The target was an ABM domain-containing protein from Micrococcaceae.

Target sequence: MTLYQPEPVEISTRIRPGEWTEESLTQLVASYRTRITEMGAVPADVGTNVQRNGDGSVHVLVTWNKPPDAGDEDAATAGPTA

Starting antibody Fv, numbered sequentially along each chain: VH: QVQLQESGPGLVKPSETLSLTCTVSGFLVGKYPWHWVRQAPGKGLEWLGVIAVSGDTYYNTPFTSRLTISVDTSKNQFSLKLSSVTAADTAVYYCARSGLLGMDHWGQGTLVTVSS VL: EIVLTQSPDFQSVTPKEKVTITCRASQSIFFMLHWYQQKPDQSPKLLIKHASILDSGIPSRFSGSGSGTDFTLTINSLEAEDAATYYCQQDGFTVYTFGQGTKLEIK

Co-folded model of the target and the binder:
């Protein structure tokens, strides 16, 4: 039996102090969201976390938070468990 | 093991439409973005365009009026049509899959010659 | 359009030496730069993604660095099978572009 399972996707980077501005950071996030959207994500499933650190560095994480399988409501119809 | 395979005519007359198909195995064509890239003899790589999982297409600027990329999920294939070809369109054509970052699977390429 | 300019166009190098290839973008693409290897009569092969991440199965002698506009591919202790043309490619914008290529030959 062949199972389809969605691949988890995320993209992240750490940016050094002085290597970013608010405008360039917005552009980076948009680029990451575009790549994940091209992979099939709808905008509502795309999470963005931008952590500005005290040393002036930034950590950017963009994640495709794929919906859980509908199995919580109808677990009997969920895809094979193995 | 071959996972992407280009097919189509190797010779196309000027002014006609170049039509290629990429047959995909090992992946569902509806689950990934798909690209066409070409390389004229002795030259570098040229990106032509991509079809996203949504079906949206994005084409390199010189090709926006001549290029169509499409997906056929029933055959697990995607294809390229390039209209009004000239000798400048002679190249090896590659199909490729992209993951999140970069084009990580490529076909073997097929040479298309545009000649009278 | 984002233009990627590689340097050098061609380099002849001795095995076991360190090789550095550069790619300069006409405007910032942050980390959205990937490197490919193409051996004669073969398809391109993804080496490095997102400026510095090795693709699966790529030997550790390959490394990438850079961000913004200036990027470097490094091959430590060059092997004979590394003779190929190397391309950088950006996807930081809707239209993807490749650099013009750098051909490496082994002495």
């Amino acid at each position: 039996m062949t199972l389809y399972q969605p691949e988890p996707v995320e993209i992240s980077t750490r940016i050094r102090p002085g290597e970013w501005t608010e405008e360039s950071l917005t552009q980076l996030v948009a680029s990451y969201r575009t790549r994940i959207t091209e992979m099939g994500a709808v905008p509502a499933d795309v999470g963005t976390n931008v952590q500005r650190n005290g040393d002036g560095s930034v950590h950017v994480l963009v994640t495709w938070n794929k919906p859980p399988d509908a199995g919580d409501e109808d677990a009997a119809t969920a895809g094979p468990t193995a | 093991q071959v996972q992407l395979q280009e097919s189509g005519p190797g010779l196309v007359k000027p002014s006609e439409t170049l039509s290629l198909t990429c047959t995909v195995s090992g992946f569902l064509v509806g689950k990934y973005p798909w690209h066409w890239v070409r390389q004229a003899p002795g030259k570098g790589l040229e990106w032509l365009g991509v079809i996203a999982v949504s079906g949206d297409t994005y084409y390199n600027t010189p090709f926006t009026s001549r290029l169509t990329i499409s997906v056929d999920t029933s055959k697990n294939q995607f294809s390229l049509k390039l209209s009004s070809v000239t000798a400048a369109d002679t190249a090896v054509y590659y199909c490729a899959r992209s993951g999140l970052l970069g084009m990580d699977h490529w076909g073997q390429g097929t040479l298309v010659t545009v000649s009278s | 359009e984002i233009v990627l300019t590689q340097s050098p166009d061609f380099q002849s190098v001795t095995p076991k030496e360190k090789v550095t290839i550069t790619c300069r973008a006409s405007q910032s693409i942050f980390f959205m730069l990937h490197w490919y290897q193409q051996k004669p009569d073969q398809s391109p092969k993804l080496l490095i993604k997102h400026a510095s991440i090795l693709d699966s199965g790529i030997p550790s002698r390959f490394s990438g660095s850079g961000s913004g506009t200036d990027f470097t591919l490094t091959i430590n202790s060059l092997e004979a099978e590394d003779a190929a043309t190397y391309y950088c490619q950006q996807d930081g914008f809707t239209v993807y572009t490749f650099g013009q290529g750098t051909k490496l030959e082994i002495k």

All structures and changes in binding were predicted computationally, and none was confirmed by measurement.

The L:G92F variant was predicted to bind the target far better than the starting design (H: and L: mark the antibody's heavy and light chains, and target residues carry no prefix). In CDR-L3, L:Gly92 had offered only a backbone hydrogen bond to Ser31. L:Phe92 kept that bond and laid its ring against the helical residues Gln27, Leu28 and Ser31, probably burying surface that glycine had left uncovered. This design became the running best.

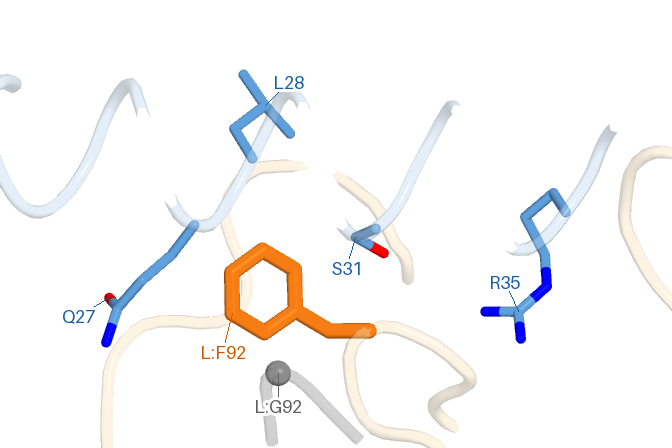
L:G92F is shown with Gln27, Leu28, Ser31 and Arg35, with the old side chain in gray, the new one in orange and target residues in blue. The close-ups each come from a single predicted structure, whose polar contacts are dashed; a bond that most other predictions lack is treated as absent in the text.

The next design combined H:L100N and H:L101D in CDR-H3. Relative to the running best, its predicted affinity was greatly lowered. H:Leu100 had nestled among Val9, Ile11, Arg35 and Ile36, and H:Leu101 had also rested on Ile11. The variant could not be placed reliably on the target, so its contacts were unknown. Polar and charged groups presumably suited this largely hydrophobic patch poorly, although their separate effects were not resolved. Neither substitution was kept.

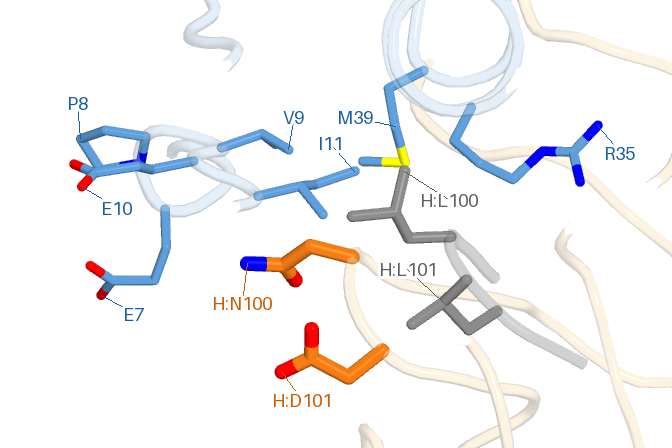
H:L100N and H:L101D are shown with target residues including Val9, Glu10, Ile11 and Arg35.

The sequence containing H:K31T bound with about the same predicted tightness as the running best. In CDR-H1, H:Lys31 had reached toward the target's C-terminus, forming a salt bridge with Asp72, a hydrogen bond to the Gly71 backbone and a contact with Asp74. H:Thr31 merely grazed Met39. The lysine's interactions therefore appeared to contribute little, and the substitution was not carried forward.

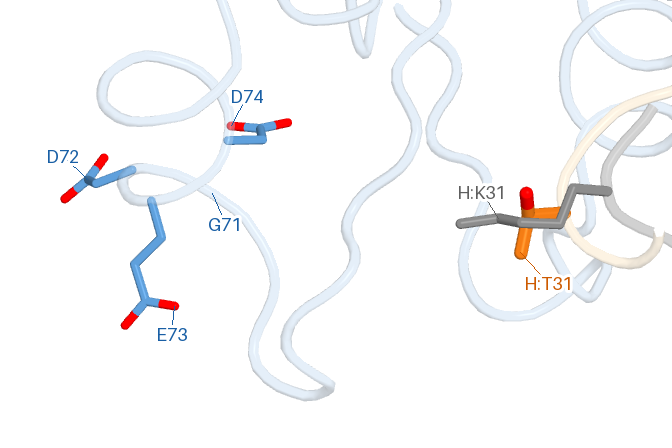
H:K31T is shown with Gly71, Asp72, Glu73 and Asp74.

Together, H:L101I in CDR-H3 and L:D91E in CDR-L3 strongly disfavored binding in the model. H:Ile101 made only marginal contact with Ile11, and L:Glu91 stayed against Arg35 without the backbone hydrogen bond made by L:Asp91. The antibody also shifted, separating H:Leu100 from Ile36 and L:Met32 from Arg35 and breaking the hydrogen bond between L:His50 and Tyr32. This wider disturbance plausibly explained the loss, but the design alone could not assign it to either substitution. Both were discarded.

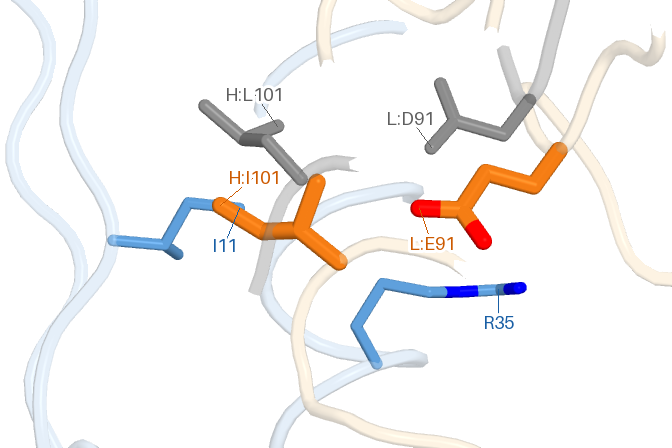
L:D91E and H:L101I are shown with Ile11 and Arg35.

For H:G26E, computed binding was essentially unchanged relative to the running best. H:Gly26 in CDR-H1 had only brushed Thr77, and the glutamate found no lasting partner, as might be expected of a peripheral position. H:Leu100 lost its contact with Val9 at no evident cost. The glycine was retained.

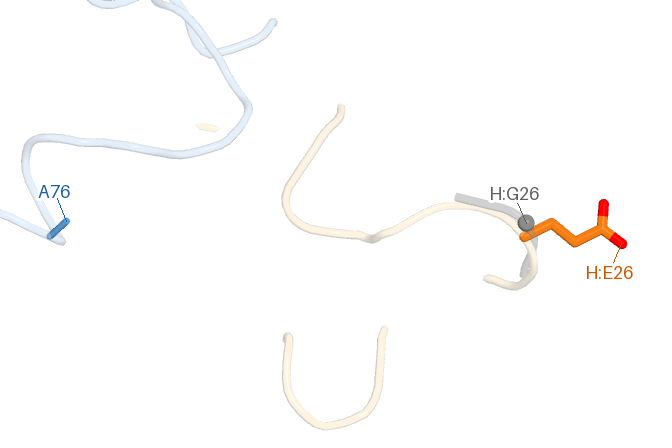
H:G26E is shown with Ala76.

The H:G99N variant was predicted to bind the target better and became the running best. This CDR-H3 position made only glancing contact with Met39, whether as glycine or as asparagine, so the contacts did not explain the gain. Replacing a flexible glycine may have steadied the loop that presented H:Leu100 and H:Leu101, but this remained conjecture.

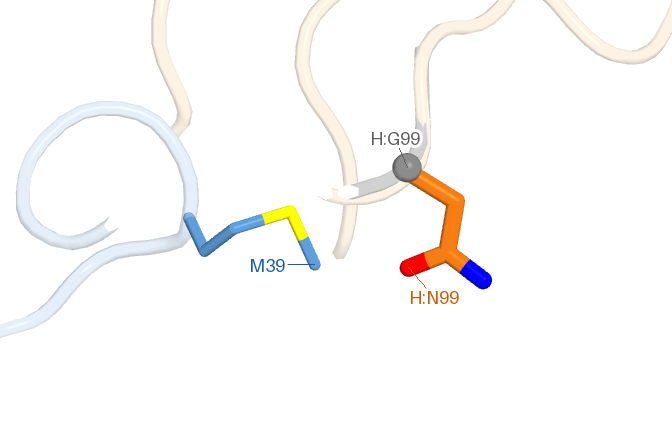
H:G99N is shown with Met39.

With H:A52V in CDR-H2, predicted affinity was lowered relative to the running best. Both alanine and valine lay against Glu38, and the neighboring H:Val53 gained a contact with it. L:Tyr96, however, lost its hydrogen bond to Glu38 and its contact with Arg35. The bulkier, branched side chain may have crowded a site where the heavy and light chains met the same target residue. H:Ala52 was kept.

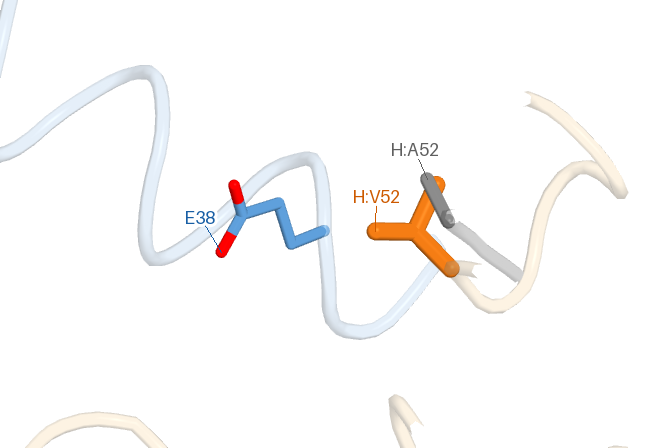
H:A52V is shown with Glu38.

The sequence containing H:L100Q and L:Y96K was predicted to bind more loosely than the running best. H:Gln100 still met Val9, Ile11 and Ile36 and added a hydrogen bond to the Glu10 backbone, but no longer leaned on Arg35. In CDR-L3, L:Lys96 gave up the tyrosine's packing with Arg35 and hydrogen bond to Glu38, and brought a positive charge close to Arg35.

Elsewhere, L:Asp91 exchanged packing against Arg35 for a salt bridge, H:Asn99 settled onto Met39, L:Phe30 traded Ile15 for Gln27, and L:Phe92 left Leu28. Charge repulsion and poorer hydrophobic burial could each have contributed, and neither substitution was carried forward.

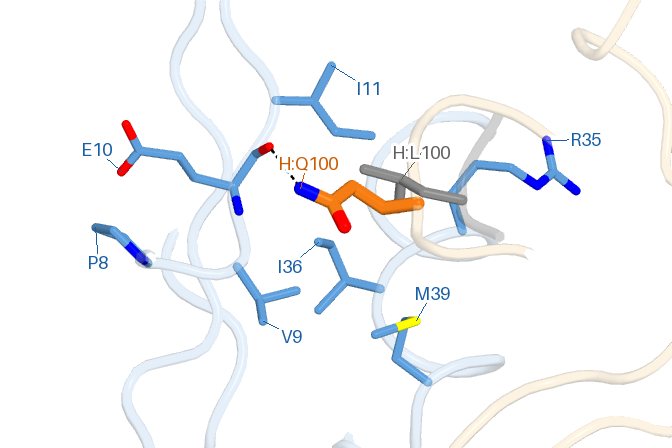
H:L100Q is shown with target residues including Val9, Glu10, Ile11, Arg35 and Ile36.

H:P33K within CDR-H1 was computed to disfavor binding strongly. Like the proline, the lysine lay against Glu38 and Met39, and it added a salt bridge to Glu38. Arg35 also gained a backbone hydrogen bond from H:Leu100 and a salt bridge with L:Asp91. Packing was lost, however, between H:Tyr32 and Met39, H:Leu100 and Ile11, and L:Asp91 and Arg35. The compact, rigid proline probably supported a close fit that the new polar interactions could not replace, and it was retained.

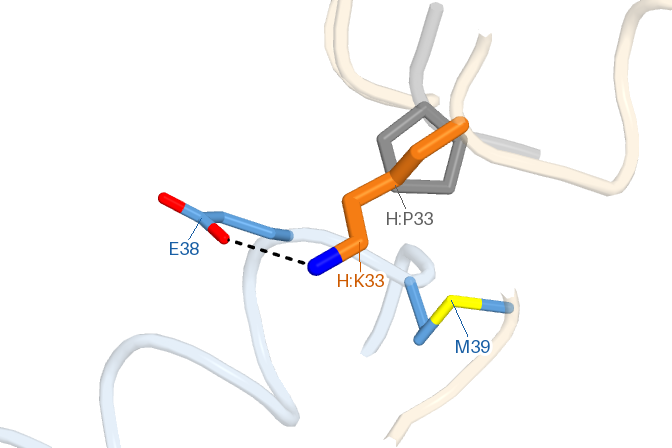
H:P33K is shown with Glu38 and Met39.

For L:F31K combined with L:Y96R, predicted binding improved relative to the running best. In CDR-L1, L:Phe31 had rested on Thr13, which L:Lys31 scarcely reached. L:Arg96 replaced the tyrosine's hydrogen bond to Glu38 with a salt bridge, although it also placed a like charge near Arg35, where the tyrosine had packed. L:His50 gained a contact with Ile11. The salt bridge may have outweighed the repulsion, but neither substitution was tested alone, so the gain belonged to the pair. Both entered the running best.

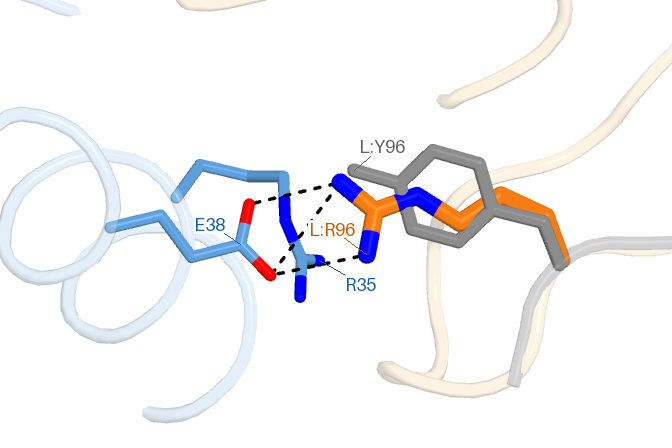
L:Y96R is shown with Arg35 and Glu38.

The L:T94H variant was expected to bind about as well as the running best. In CDR-L3, L:Thr94 had formed a hydrogen bond to Arg35, whereas the histidine lay against the adjacent Thr34. The exchange of a polar interaction for packing appeared roughly even, and the threonine stayed.

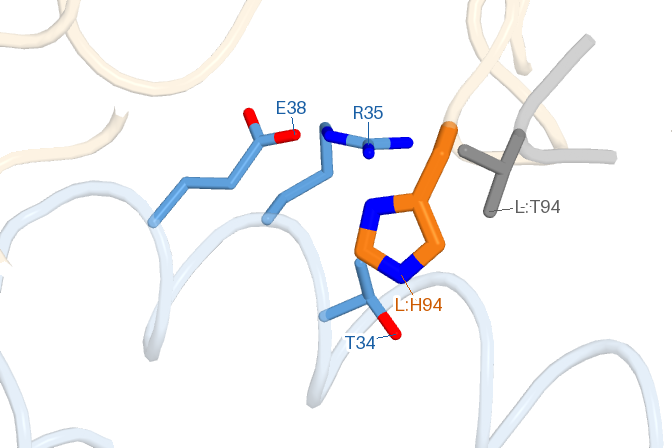
L:T94H is shown with Thr34, Arg35 and Glu38.

H:L101I was then made on its own, and predicted affinity was neither appreciably raised nor lowered. Isoleucine covered Ile11 as leucine had, suggesting that either aliphatic shape could serve. This pointed to L:D91E, or to the combination, as the source of the earlier loss with that pair, although the running best had changed in the meantime. H:Leu101 was kept.

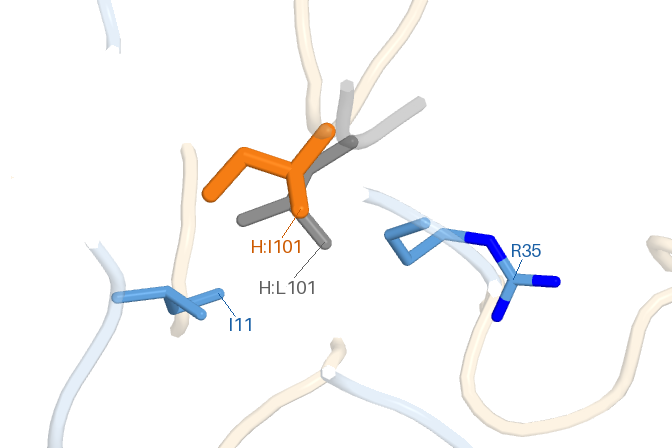
H:L101I is shown with Ile11 and Arg35.

The sequence containing L:F30E bound the target more loosely in the model. In CDR-L1, L:Phe30 had spanned Ile15, Ser24 and Leu28, of which the glutamate reached only Leu28. A new hydrogen bond from L:Lys31 to Thr13 and added packing between L:His50 and Tyr32 did not make up the difference. This mostly nonpolar surface seemed better matched by an aromatic ring than by a carboxylate, and the substitution was dropped.

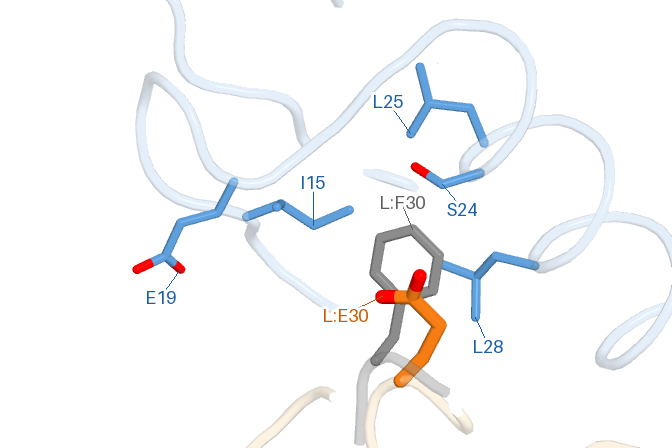
L:F30E is shown with Ile15, Glu19, Ser24, Leu25 and Leu28.

Jointly, L:H50S in CDR-L2 and L:R96K in CDR-L3 were predicted to disfavor binding. L:His50 had touched Ile11 and hydrogen-bonded to Tyr32, whereas the smaller serine made no persistent contact. L:Lys96 remained near the positive charge of Arg35 but lacked the arginine's salt bridge to Glu38. The antibody moved on the target, H:Leu101 lost Ile11, and L:Asp91 gained a salt bridge with Arg35. Either substitution could have been responsible, though lysine at this position had now failed to bridge to Glu38 in both designs that contained it. Neither was adopted.

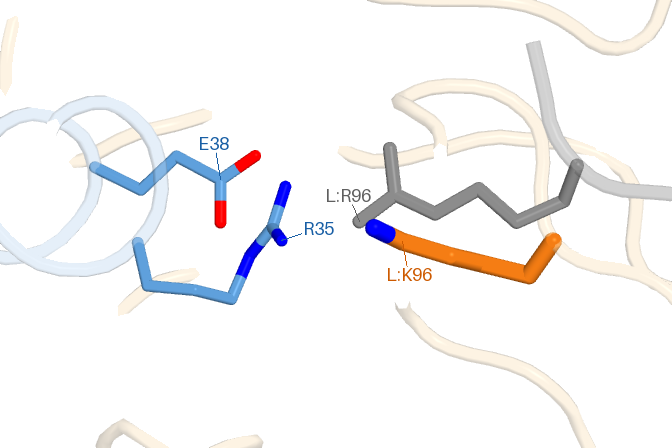
L:R96K is shown with Arg35 and Glu38.

For H:Y32T, computed binding was about level with the running best. In CDR-H1, H:Tyr32 had lain against Met39, which the shorter threonine only skimmed. The ring thus appeared dispensable, perhaps because H:Pro33 and H:Val53 also covered Met39. The running best kept its tyrosine.

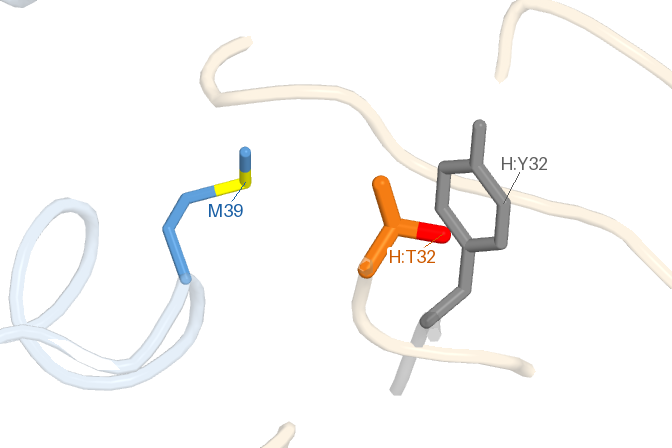
H:Y32T is shown with Met39.

The L:T94Y variant was predicted to bind much as the running best did. Like histidine before it, tyrosine gave up the hydrogen bond to Arg35 and rested against Thr34. The larger ring brought no evident advantage and was not carried forward.

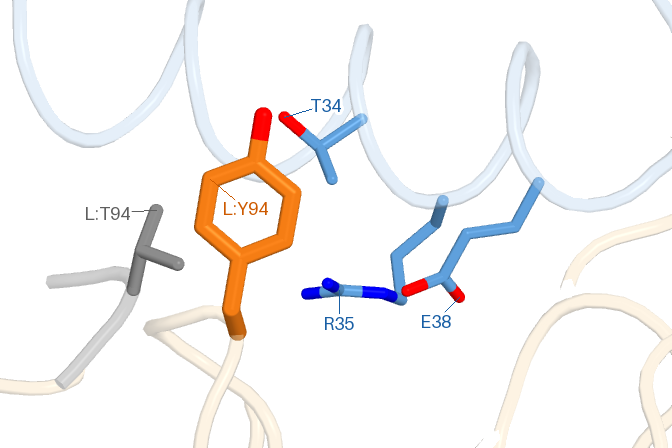
L:T94Y is shown with Thr34, Arg35 and Glu38.

With L:T94E, modelled affinity stayed about the same as that of the running best. Glutamate also exchanged the Arg35 hydrogen bond for contact with Thr34, and the antibody's placement shifted. Similar outcomes with threonine, histidine, tyrosine and glutamate suggested a position tolerant of both size and charge. L:Thr94 remained.

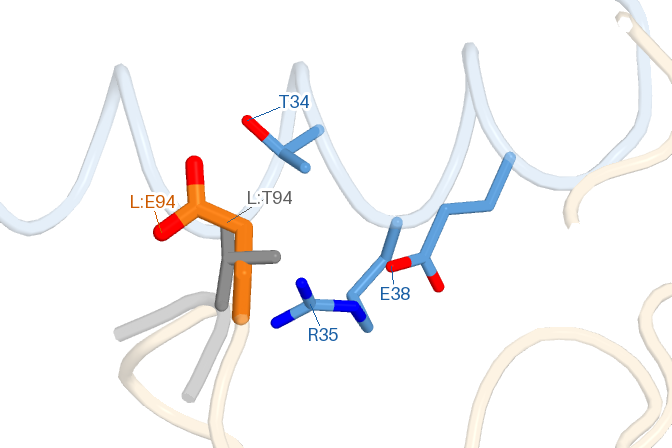
L:T94E is shown with Thr34, Arg35 and Glu38.

The sequence containing H:V50I bound with essentially unchanged predicted tightness. In CDR-H2, H:Val50 had hardly reached Glu38, whereas the longer isoleucine sat against it. A little more nonpolar contact with a charged residue apparently offered no net benefit, and the valine was kept.

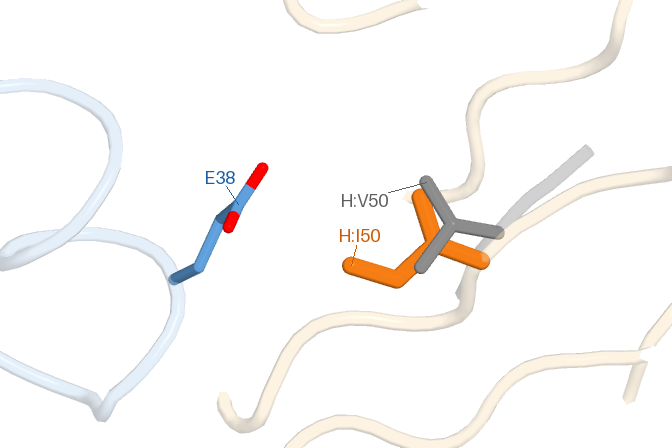
H:V50I is shown with Glu38.

The best design overall carried H:G99N, L:F31K, L:G92F and L:Y96R. It was predicted to bind far better than the starting design, and its interface was modelled with confidence.

Final sequence: VH: QVQLQESGPGLVKPSETLSLTCTVSGFLVGKYPWHWVRQAPGKGLEWLGVIAVSGDTYYNTPFTSRLTISVDTSKNQFSLKLSSVTAADTAVYYCARSNLLGMDHWGQGTLVTVSS VL: EIVLTQSPDFQSVTPKEKVTITCRASQSIFKMLHWYQQKPDQSPKLLIKHASILDSGIPSRFSGSGSGTDFTLTINSLEAEDAATYYCQQDFFTVRTFGQGTKLEIK

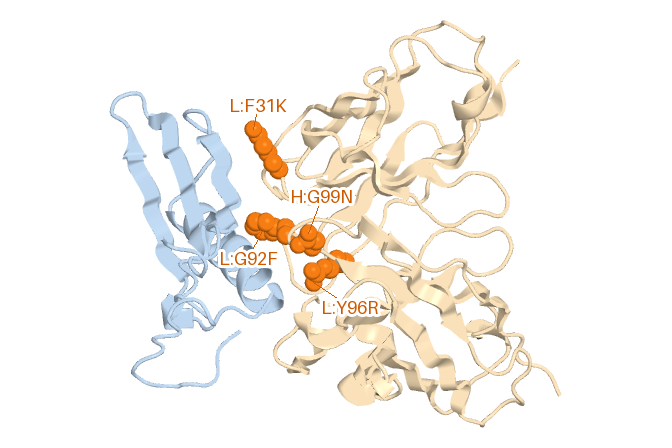
The whole final complex is shown with the target in pale blue, the antibody in pale orange and the side chains that differ from the starting design as orange spheres.

Taken together, the predictions favored hydrophobic cover over the target's nonpolar surfaces. Aromatic rings suited L:Phe92, against Gln27, Leu28 and Ser31, and L:Phe30, against Ile15, Ser24 and Leu28. Aliphatic side chains suited the patch around Val9, Ile11 and Ile36, where H:Leu100 was joined by H:Leu101 or, about equally well, H:Ile101. Asparagine was preferred to glycine at H:99, for reasons the contacts did not reveal.

Around Tyr32, Arg35 and Glu38, the favored arrangement was polar and closely fitted. L:His50 hydrogen-bonded to Tyr32, the L:Asp91 backbone to Arg35 and the H:Val53 backbone to that of Glu38. Compact H:Pro33 and H:Ala52 lay against Glu38, while L:Arg96, favored in combination with L:Lys31, formed a salt bridge to it. The substitutions tried at H:26, H:31, H:32, H:50 and L:94 made little predicted difference.

The predictions argued against glutamate at L:30 and against the larger side chains tried at H:33 and H:52. They also disfavored designs with polar replacements for the CDR-H3 leucines, glutamate at L:91, serine at L:50 or lysine at L:96, although these were tested only in pairs. An added salt bridge or hydrogen bond generally did not improve predicted binding when the surrounding packing was disrupted.